# Designing a minibinder for a Nitratiruptor leucine-rich repeat protein

The target is a leucine-rich repeat domain-containing protein from an unclassified Nitratiruptor, possibly just one of its domains.

Target sequence: MEKLLQETITKRRYYLDLRNKDLQEIPQEVATMDFLENIALSHNQIYDISLLAHIPQLRKVALTNNCIKGLTPLQNFNNLKYLFIGNNCISDLTPLQDLPKLKKLVAHNNHIADLTPVAKMQNLVYLDISHNPLASIEPLKRCKNLRYLRAYGLEKFVEELHSLKRELPNLYVLDM

Starting binder: MKLDIDLDKYEEDQVFDKIFDFVKKSALSGDGPLEAILTNHKDPPIVVSSDESEGDQAKRNERFLIKVFNVLNAYEEGR

This is the structural model for those sequences.
């Protein structure tokens, strides 16, 4: 791992793959990578992503299958287009609501009840909210650019999801 | 119909657009079956085909897209 981190710094690579490294923490070297555009941290045991606040230029962040609860460090990621946060312990999407370029949000298997922040994500094209304890899918009516919705484990909303597909002008795939 | 995409050549949203445009063309023309060939510099080509056992074209096209995006999601997380 140290060799990969040093090589990434030396060559100023645009992406870093740290998947399946048994990490509990993001390596401190990552905070210095102001050239980095994409980072994959999926399949670790990370719970604290505060270090990422040092590199807000990221365009893609993958954090699938970790122990994350809070997304505040991502609040000012104004270049972020693709975010993978499935299989975590997240309940509050508010830090993401004003991100101007977010096009893809994969947030399955979390503790999300309130989708109100998603109503502000006007550039969202792909959304996965499968297996969340959603209180309502009403906020999704505002997502006019949504083309792909993945919604497994939301049986109490089946009729509303079908109605949503008819209402939204671009929603072609309802994957449920 | 066949769509060949070099995943190393295009941004994720460009790939997204190419796939949806391909399926839209099929829907307008009535043409099928659908096949997508997804290539990159490291992995063997992945071929995704429409399920011709489904007689409804709209359902076939939707299922085809689901298969393609499952492959793409796995690829995109590591990039």
């Amino acid at each position: 791992m140290e060799k990969l981190l040093q090589e990434t710094i030396t060559k100023r690579r645009y992406y870093l793959d740290l998947r399946n490294k048994d990490l509990q923490e993001i390596p401190q070297e990552v905070a210095t990578m102001d050239f980095l555009e994409n980072i994959a941290l999926s399949h670790n045991q990370i719970y604290d992503i505060s270090l990422l606040a040092h590199i807000p230029q990221l365009r893609k962040v993958a954090l699938t299958n970790n122990c994350i609860k809070g997304l505040t460090p991502l609040q000012n990621f104004n270049n972020l287009k693709y975010l993978f946060i499935g299989n975590n312990c997240i309940s509050d999407l508010t830090p993401l609501q004003d991100l101007p370029k977010l096009k893809k949000l994969v947030a399955h298997n979390n503790h999300i009840a309130d989708l109100t922040p998603v109503a502000k994500m006007q550039n969202l094209v792909y959304l996965d909210i499968s297996h969340n304890p959603l209180a309502s899918i009403e906020p999704l009516k505002r997502c006019k650019n949504l083309r792909y919705l993945r919604a497994y484990g939301l049986e109490k909303f089946v009729e509303e999801l079908h109605s949503l597909k008819r209402e939204l002008p671009n929603l072609y795939v309802l994957d449920m | 119909m066949k769509l060949d995409i070099d995943l190393d050549k295009y941004e994720e949203d460009q790939v997204f657009d190419k796939i949806f445009d391909f399926v839209k063309k099929s829907a307008l023309s009535g043409d099928g079956p659908l096949e997508a060939i997804l290539t990159n510099h490291k992995d063997p080509p992945i071929v995704v085909s429409s399920d011709e056992s489904e007689g409804d074209q709209a359902k076939r096209n939707e299922r085809f897209l689901i298969k393609v995006f499952n492959v793409l999601n796995a690829y995109e997380e590591g990039r």

All structures and shifts in binding described here are computed, and none has been measured.

## The binder's tail, other loops and helix 1

What does R79H do at the binder's tail, where Arg79 hydrogen-bonds through its backbone to the target's Asn38? Predicted binding is about the same, so the starting design remains the current lead. His79 keeps the bond, which needs no particular side chain.

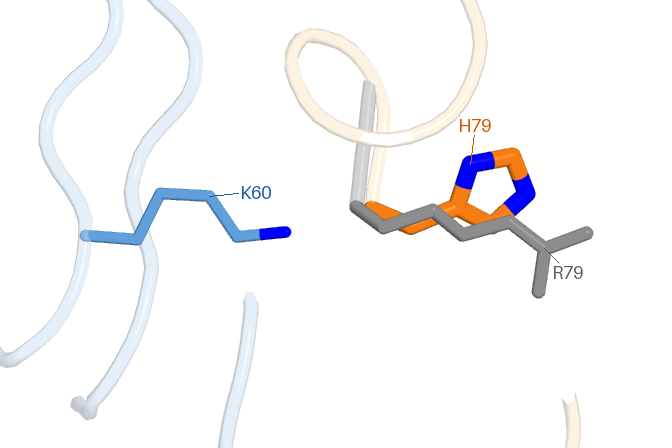
R79H near the target's Lys60, with the old side chain gray, the new one orange and target residues blue. In every panel, a dashed line is a polar contact in that particular model; the text goes by what most predictions agree on, which may be fewer bonds.

What about K42E with S50P, in binder loops where neither Lys42 nor Ser50 holds the target? Predicted affinity is far lower, and the binder cannot be placed reliably. Contacts do not explain this, though the charge reversal or the rigid proline might disturb the fold.

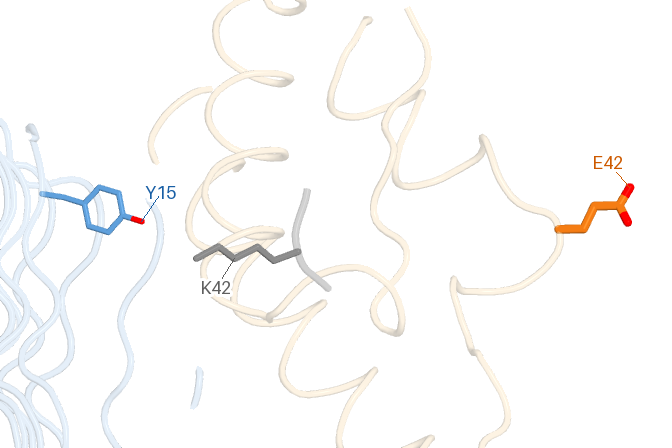
K42E near the target's Tyr15, with the variant laid onto the earlier design's pose.

How does A27E fare in helix 1, where Ala27 makes no lasting contact? The variant ranks about level and is not kept. Glu27 rests against the target's Tyr172 and hydrogen-bonds to it, but the gain may be offset by the cost of shedding water from a charged group.

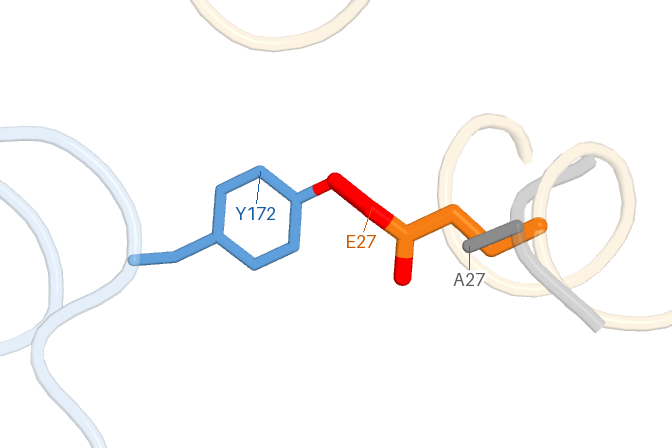
A27E beside the target's Tyr172.

What follows from E77Q in the tail, where Glu77 hydrogen-bonds to the target's Ser42 and Thr64 and lies against its Phe84? Predicted binding is weaker. Gln77 keeps Thr64 and Phe84 and gains a backbone bond to the target's Arg19, but loses Ser42, while the binder's Phe16 leaves the target's Arg147. A carboxylate probably accepts bonds from these hydroxyls better than a neutral amide does.

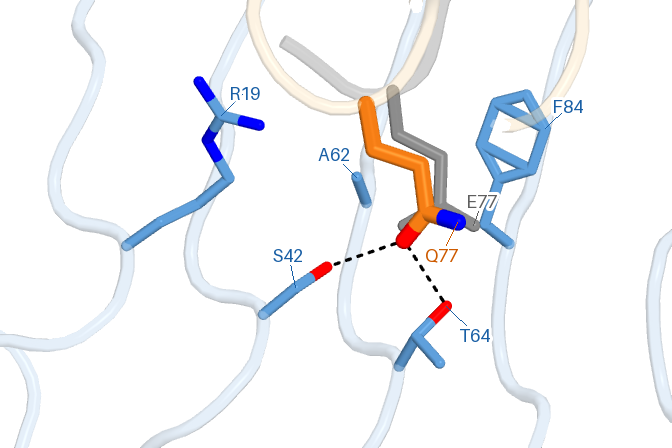
E77Q among the target's Arg19, Ser42, Ala62, Thr64 and Phe84.

What if V23A shortens helix 1's Val23, which touches the target's Tyr172, while R79Q replaces the arginine whose backbone bonds to the target's Asn38? Predicted affinity decreases sharply, leaving no trustworthy model of the complex. Lost hydrophobic contact at position 23 is plausible, but the two changes cannot be separated.

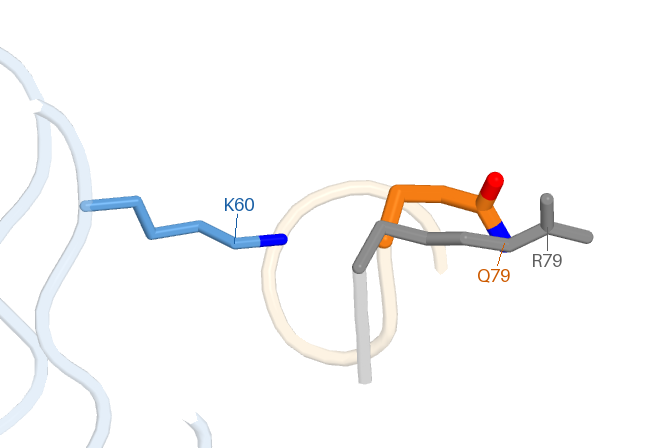
R79Q near the target's Lys60.

What happens when G55P, at a loop glycine without target contacts, accompanies R79H at the backbone link to the target's Asn38? Predicted binding hardly moves, and the current lead stands. Pro55 stays clear of the target and His79 preserves the link. The binder's Asp13 and Glu76 newly lean on the target's Lys103 and Phe84, respectively, to no evident benefit.

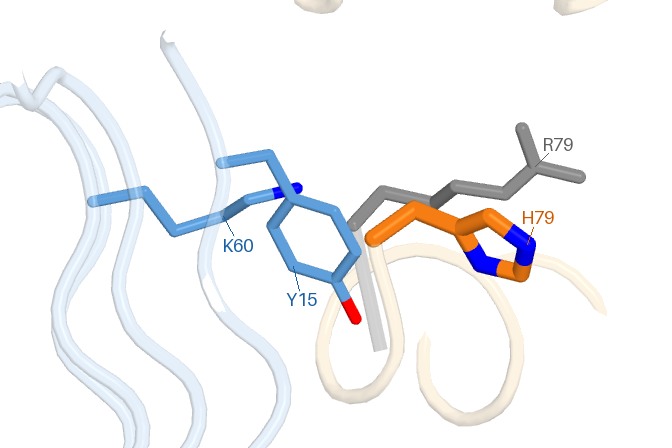
R79H with the target's Tyr15 and Lys60.

## Polar positions in and around the helices

How does K24L, at a helix 1 lysine with no regular target partner, combine with N70D in helix 2, where Asn70 hydrogen-bonds to the target's Arg150? The pair ranks about the same and is set aside. Leu24 finds no partner either, while Asp70 forms a salt bridge with Arg150 and the binder's Glu12 forms one with the target's Arg59.

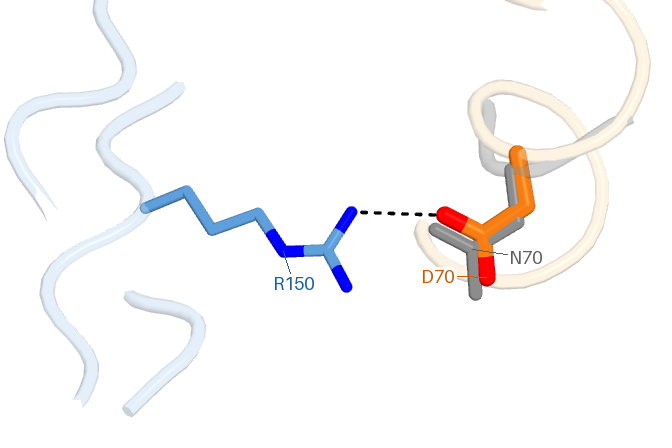
N70D opposite the target's Arg150.

And N70D alone, replacing the asparagine bonded to the target's Arg150? Predicted affinity is essentially unchanged. The salt bridge forms, while the binder's Phe16 loses touch with the target's Arg147. If water competes for this site, an ion pair may be worth little more than the original hydrogen bond.

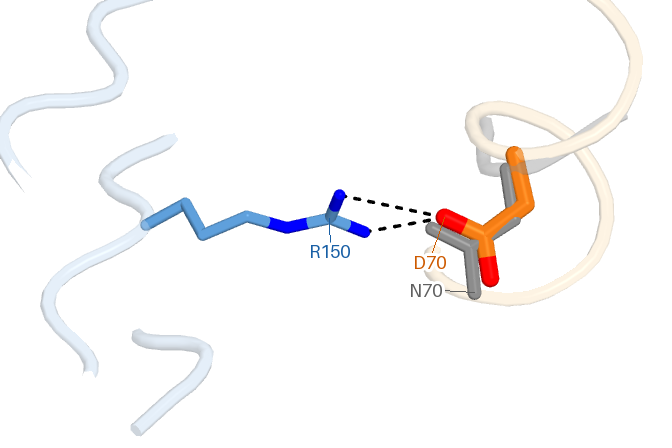
N70D and the target's Arg150.

What comes of E11A, in the loop before helix 1, where Glu11 forms a salt bridge with the target's Arg59? Predicted binding holds about steady, and the starting design stays the current lead. Ala11 makes no lasting contact, so this bridge appears to contribute little.

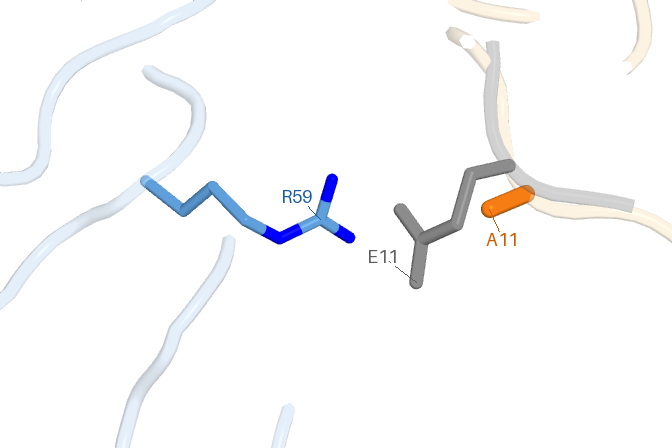
E11A near the target's Arg59.

What about pairing K24L, at the lysine without a partner, with E76A in helix 2, where Glu76 bonds through its backbone to the target's Lys60? Predicted affinity increases, and this variant becomes the current lead, carrying both changes forward. Ala76 keeps the backbone bond, Leu24 still has no stable contact, and the binder's Glu12 gains a salt bridge to the target's Lys104. Alanine and leucine both favor helices, which may help, but neither change is tested alone.

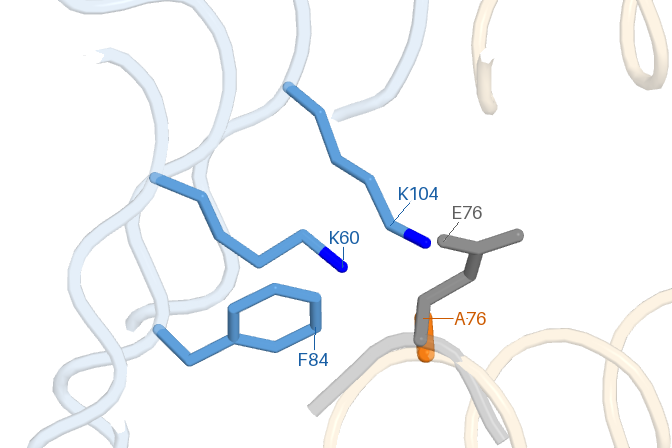
E76A with the target's Lys60, Phe84 and Lys104.

How does N70D behave in this background, where Asn70 still hydrogen-bonds to the target's Arg150? It ranks level with the current lead and is not adopted. Asp70 again makes the salt bridge, suggesting that amide and acid serve equally well here.

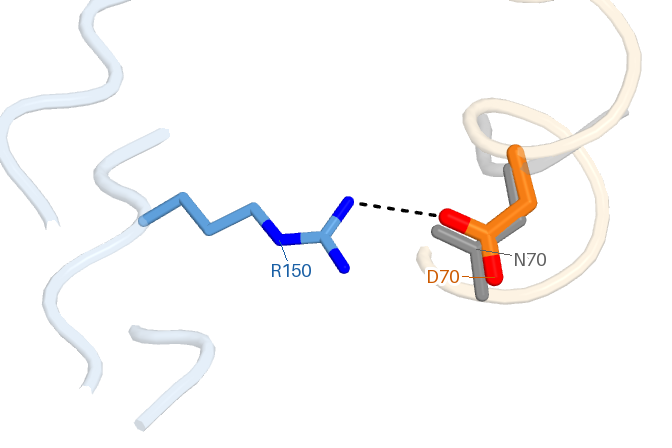
N70D facing the target's Arg150.

## Contacts along the tail and both helices

What do E77A and R79W do, given that Glu77 engages the target's Ser42, Thr64 and Phe84, and Arg79's backbone now bonds to the target's Tyr15? Predicted binding is much weaker. Ala77 loses its contacts, Trp79's backbone bonds to Ser42 instead, and the binder's Ala76 lets go of the target's Lys60. Losing the carboxylate fits the E77Q result, although the bulky tryptophan may also displace the tail.

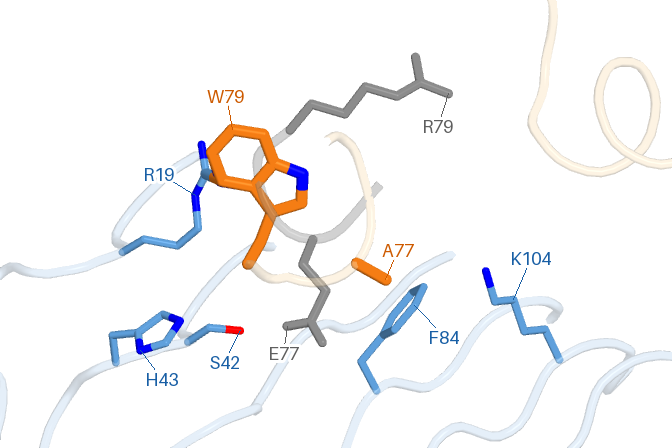
R79W and E77A with the target's Arg19, Ser42, His43, Phe84 and Lys104, the old binder laid onto the new pose.

How about E12S with L65P? In helix 1, Glu12 forms salt bridges with the target's Lys60 and Lys104 and touches its Tyr82, while helix 2's Leu65 rests on the target's Tyr172 and Val173. The variant ranks far lower, and its placement is uncertain. Serine cannot form those bridges and proline tends to break helices, so either could be responsible.

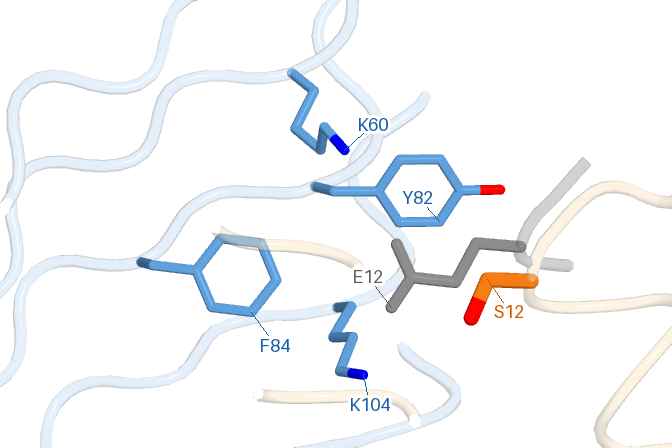
E12S among the target's Lys60, Tyr82, Phe84 and Lys104.

What results from D13Q with F69I? Helix 1's Asp13 pairs with the target's Lys81 and Lys103 and both bonds to and presses against its Tyr82, while helix 2's Phe69 meets the target's Tyr126 and Tyr148. Predicted affinity is much lower, with no dependable bound arrangement. The cause could be the missing charge between the lysines, the missing ring between the tyrosines, or both.

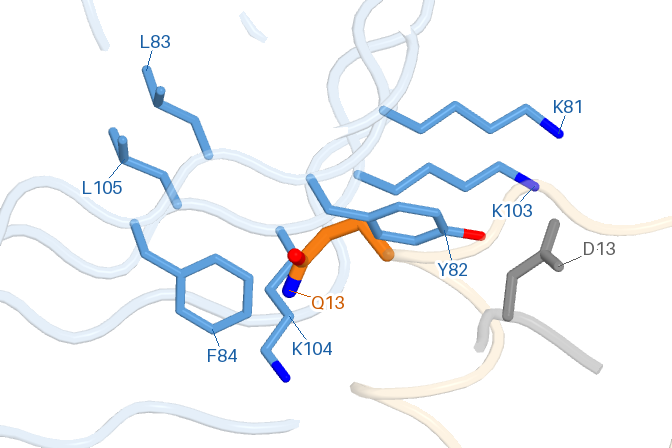
D13Q near the target's Lys81, Tyr82, Phe84, Lys103 and Lys104, with the variant laid onto the earlier design's pose.

What if V23A, at the valine touching the target's Tyr172, comes with E77K, at the glutamate engaging its Ser42, Thr64 and Phe84? Predicted binding weakens greatly, and no convincing complex emerges. Lysine cannot accept hydrogen bonds as glutamate does and adds positive charge to an already basic face. Both variants containing V23A fare badly, but its own share remains unknown.

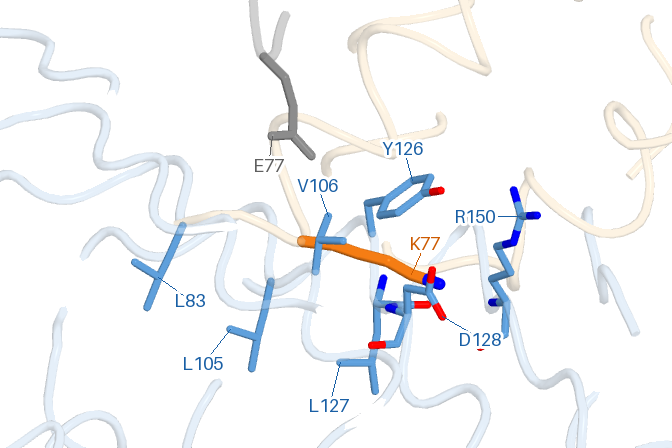
E77K with the target's Tyr126, Asp128, Arg150 and nearby residues, the variant laid onto the earlier design's pose.

## Hydrophobic positions in helix 1 and strand 3

What does F20V do in helix 1, where Phe20 lies against the target's Arg147, Tyr172 and Val173? Predicted affinity decreases steeply. Val20 reaches only Arg147, and the binder's Asp13 loses its bridge to the target's Lys81. The binder's Phe16 also trades the target's Tyr126 for Tyr148. Valine is probably too small to fill the ring's space, letting the helix shift.

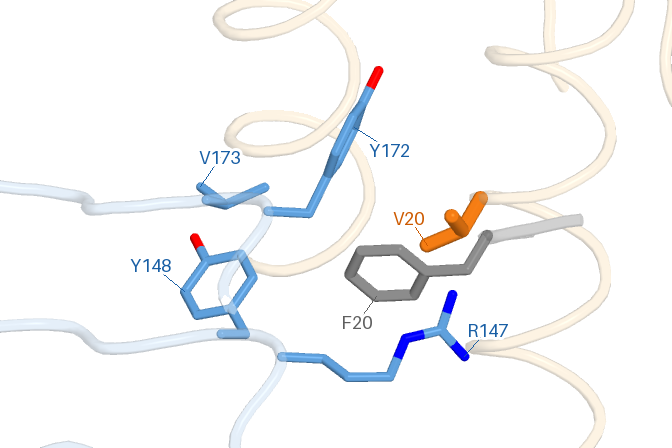
F20V with the target's Arg147, Tyr148, Tyr172 and Val173.

And I46V, in strand 3, where Ile46 has no target contact? Predicted binding is stronger, and the change joins the current lead. Val46 does not touch the target either. Elsewhere, the binder's Phe16 gains the target's Lys104 and loses Arg147, Glu77 gains the target's Ala62, and Asn70 loses its bond to the target's Arg150. Slight repacking inside the binder might be responsible, but the contacts offer no clear explanation.

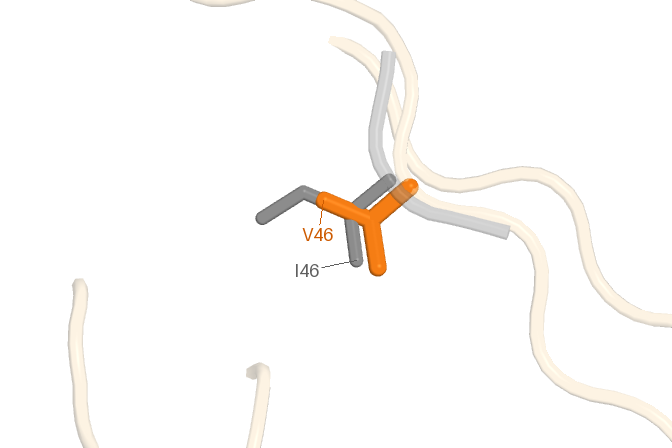
I46V, with no target residue close enough to be drawn.

## What this target wants from a binder

The best design overall carries K24L, I46V and E76A, and its predicted affinity is higher than that of the starting design. In its confidently modelled interface, Leu24 touches the target's Tyr172 and Ala76 touches the target's Phe84.

Final binder: MKLDIDLDKYEEDQVFDKIFDFVLKSALSGDGPLEAILTNHKDPPVVVSSDESEGDQAKRNERFLIKVFNVLNAYAEGR

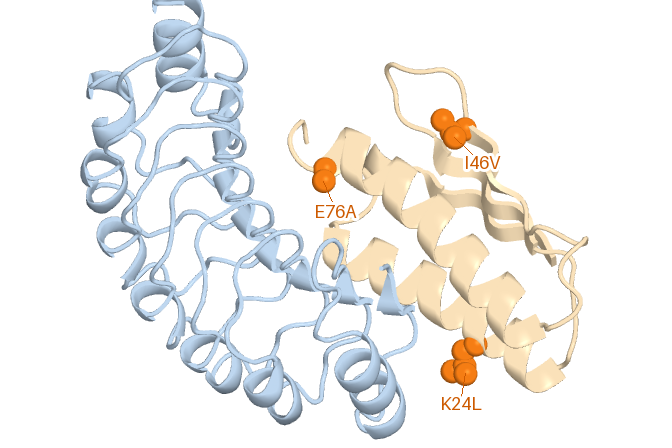
The whole final complex, with the target pale blue, the binder pale orange and side chains that differ from the start as orange spheres.

The predictions favor a large aromatic side chain at binder position 20, by the target's Arg147 and Tyr148, and a glutamate at 77 for the target's Ser42 and Thr64. Single changes support both preferences.

Paired changes suggest, less firmly, keeping the binder's acidic Glu12 and Asp13 opposite the target's lysines, Phe69 against its tyrosines, and hydrophobic Val23 and Leu65 near its Tyr172 and Val173. The binder's Phe16, Asp17, Glu62, Ile66 and Asn73 also contact the target but are untested.

The predictions also favor leucine at binder position 24 together with alanine at 76, and valine at 46, away from the target. Extra polar contacts at 27 or 70 bring no predicted gain, while 11 tolerates alanine and 79 histidine. They argue against shrinking Phe20 or removing Glu77's negative charge and, more tentatively, against reversing the charge at 42 or placing proline at 50 or 65.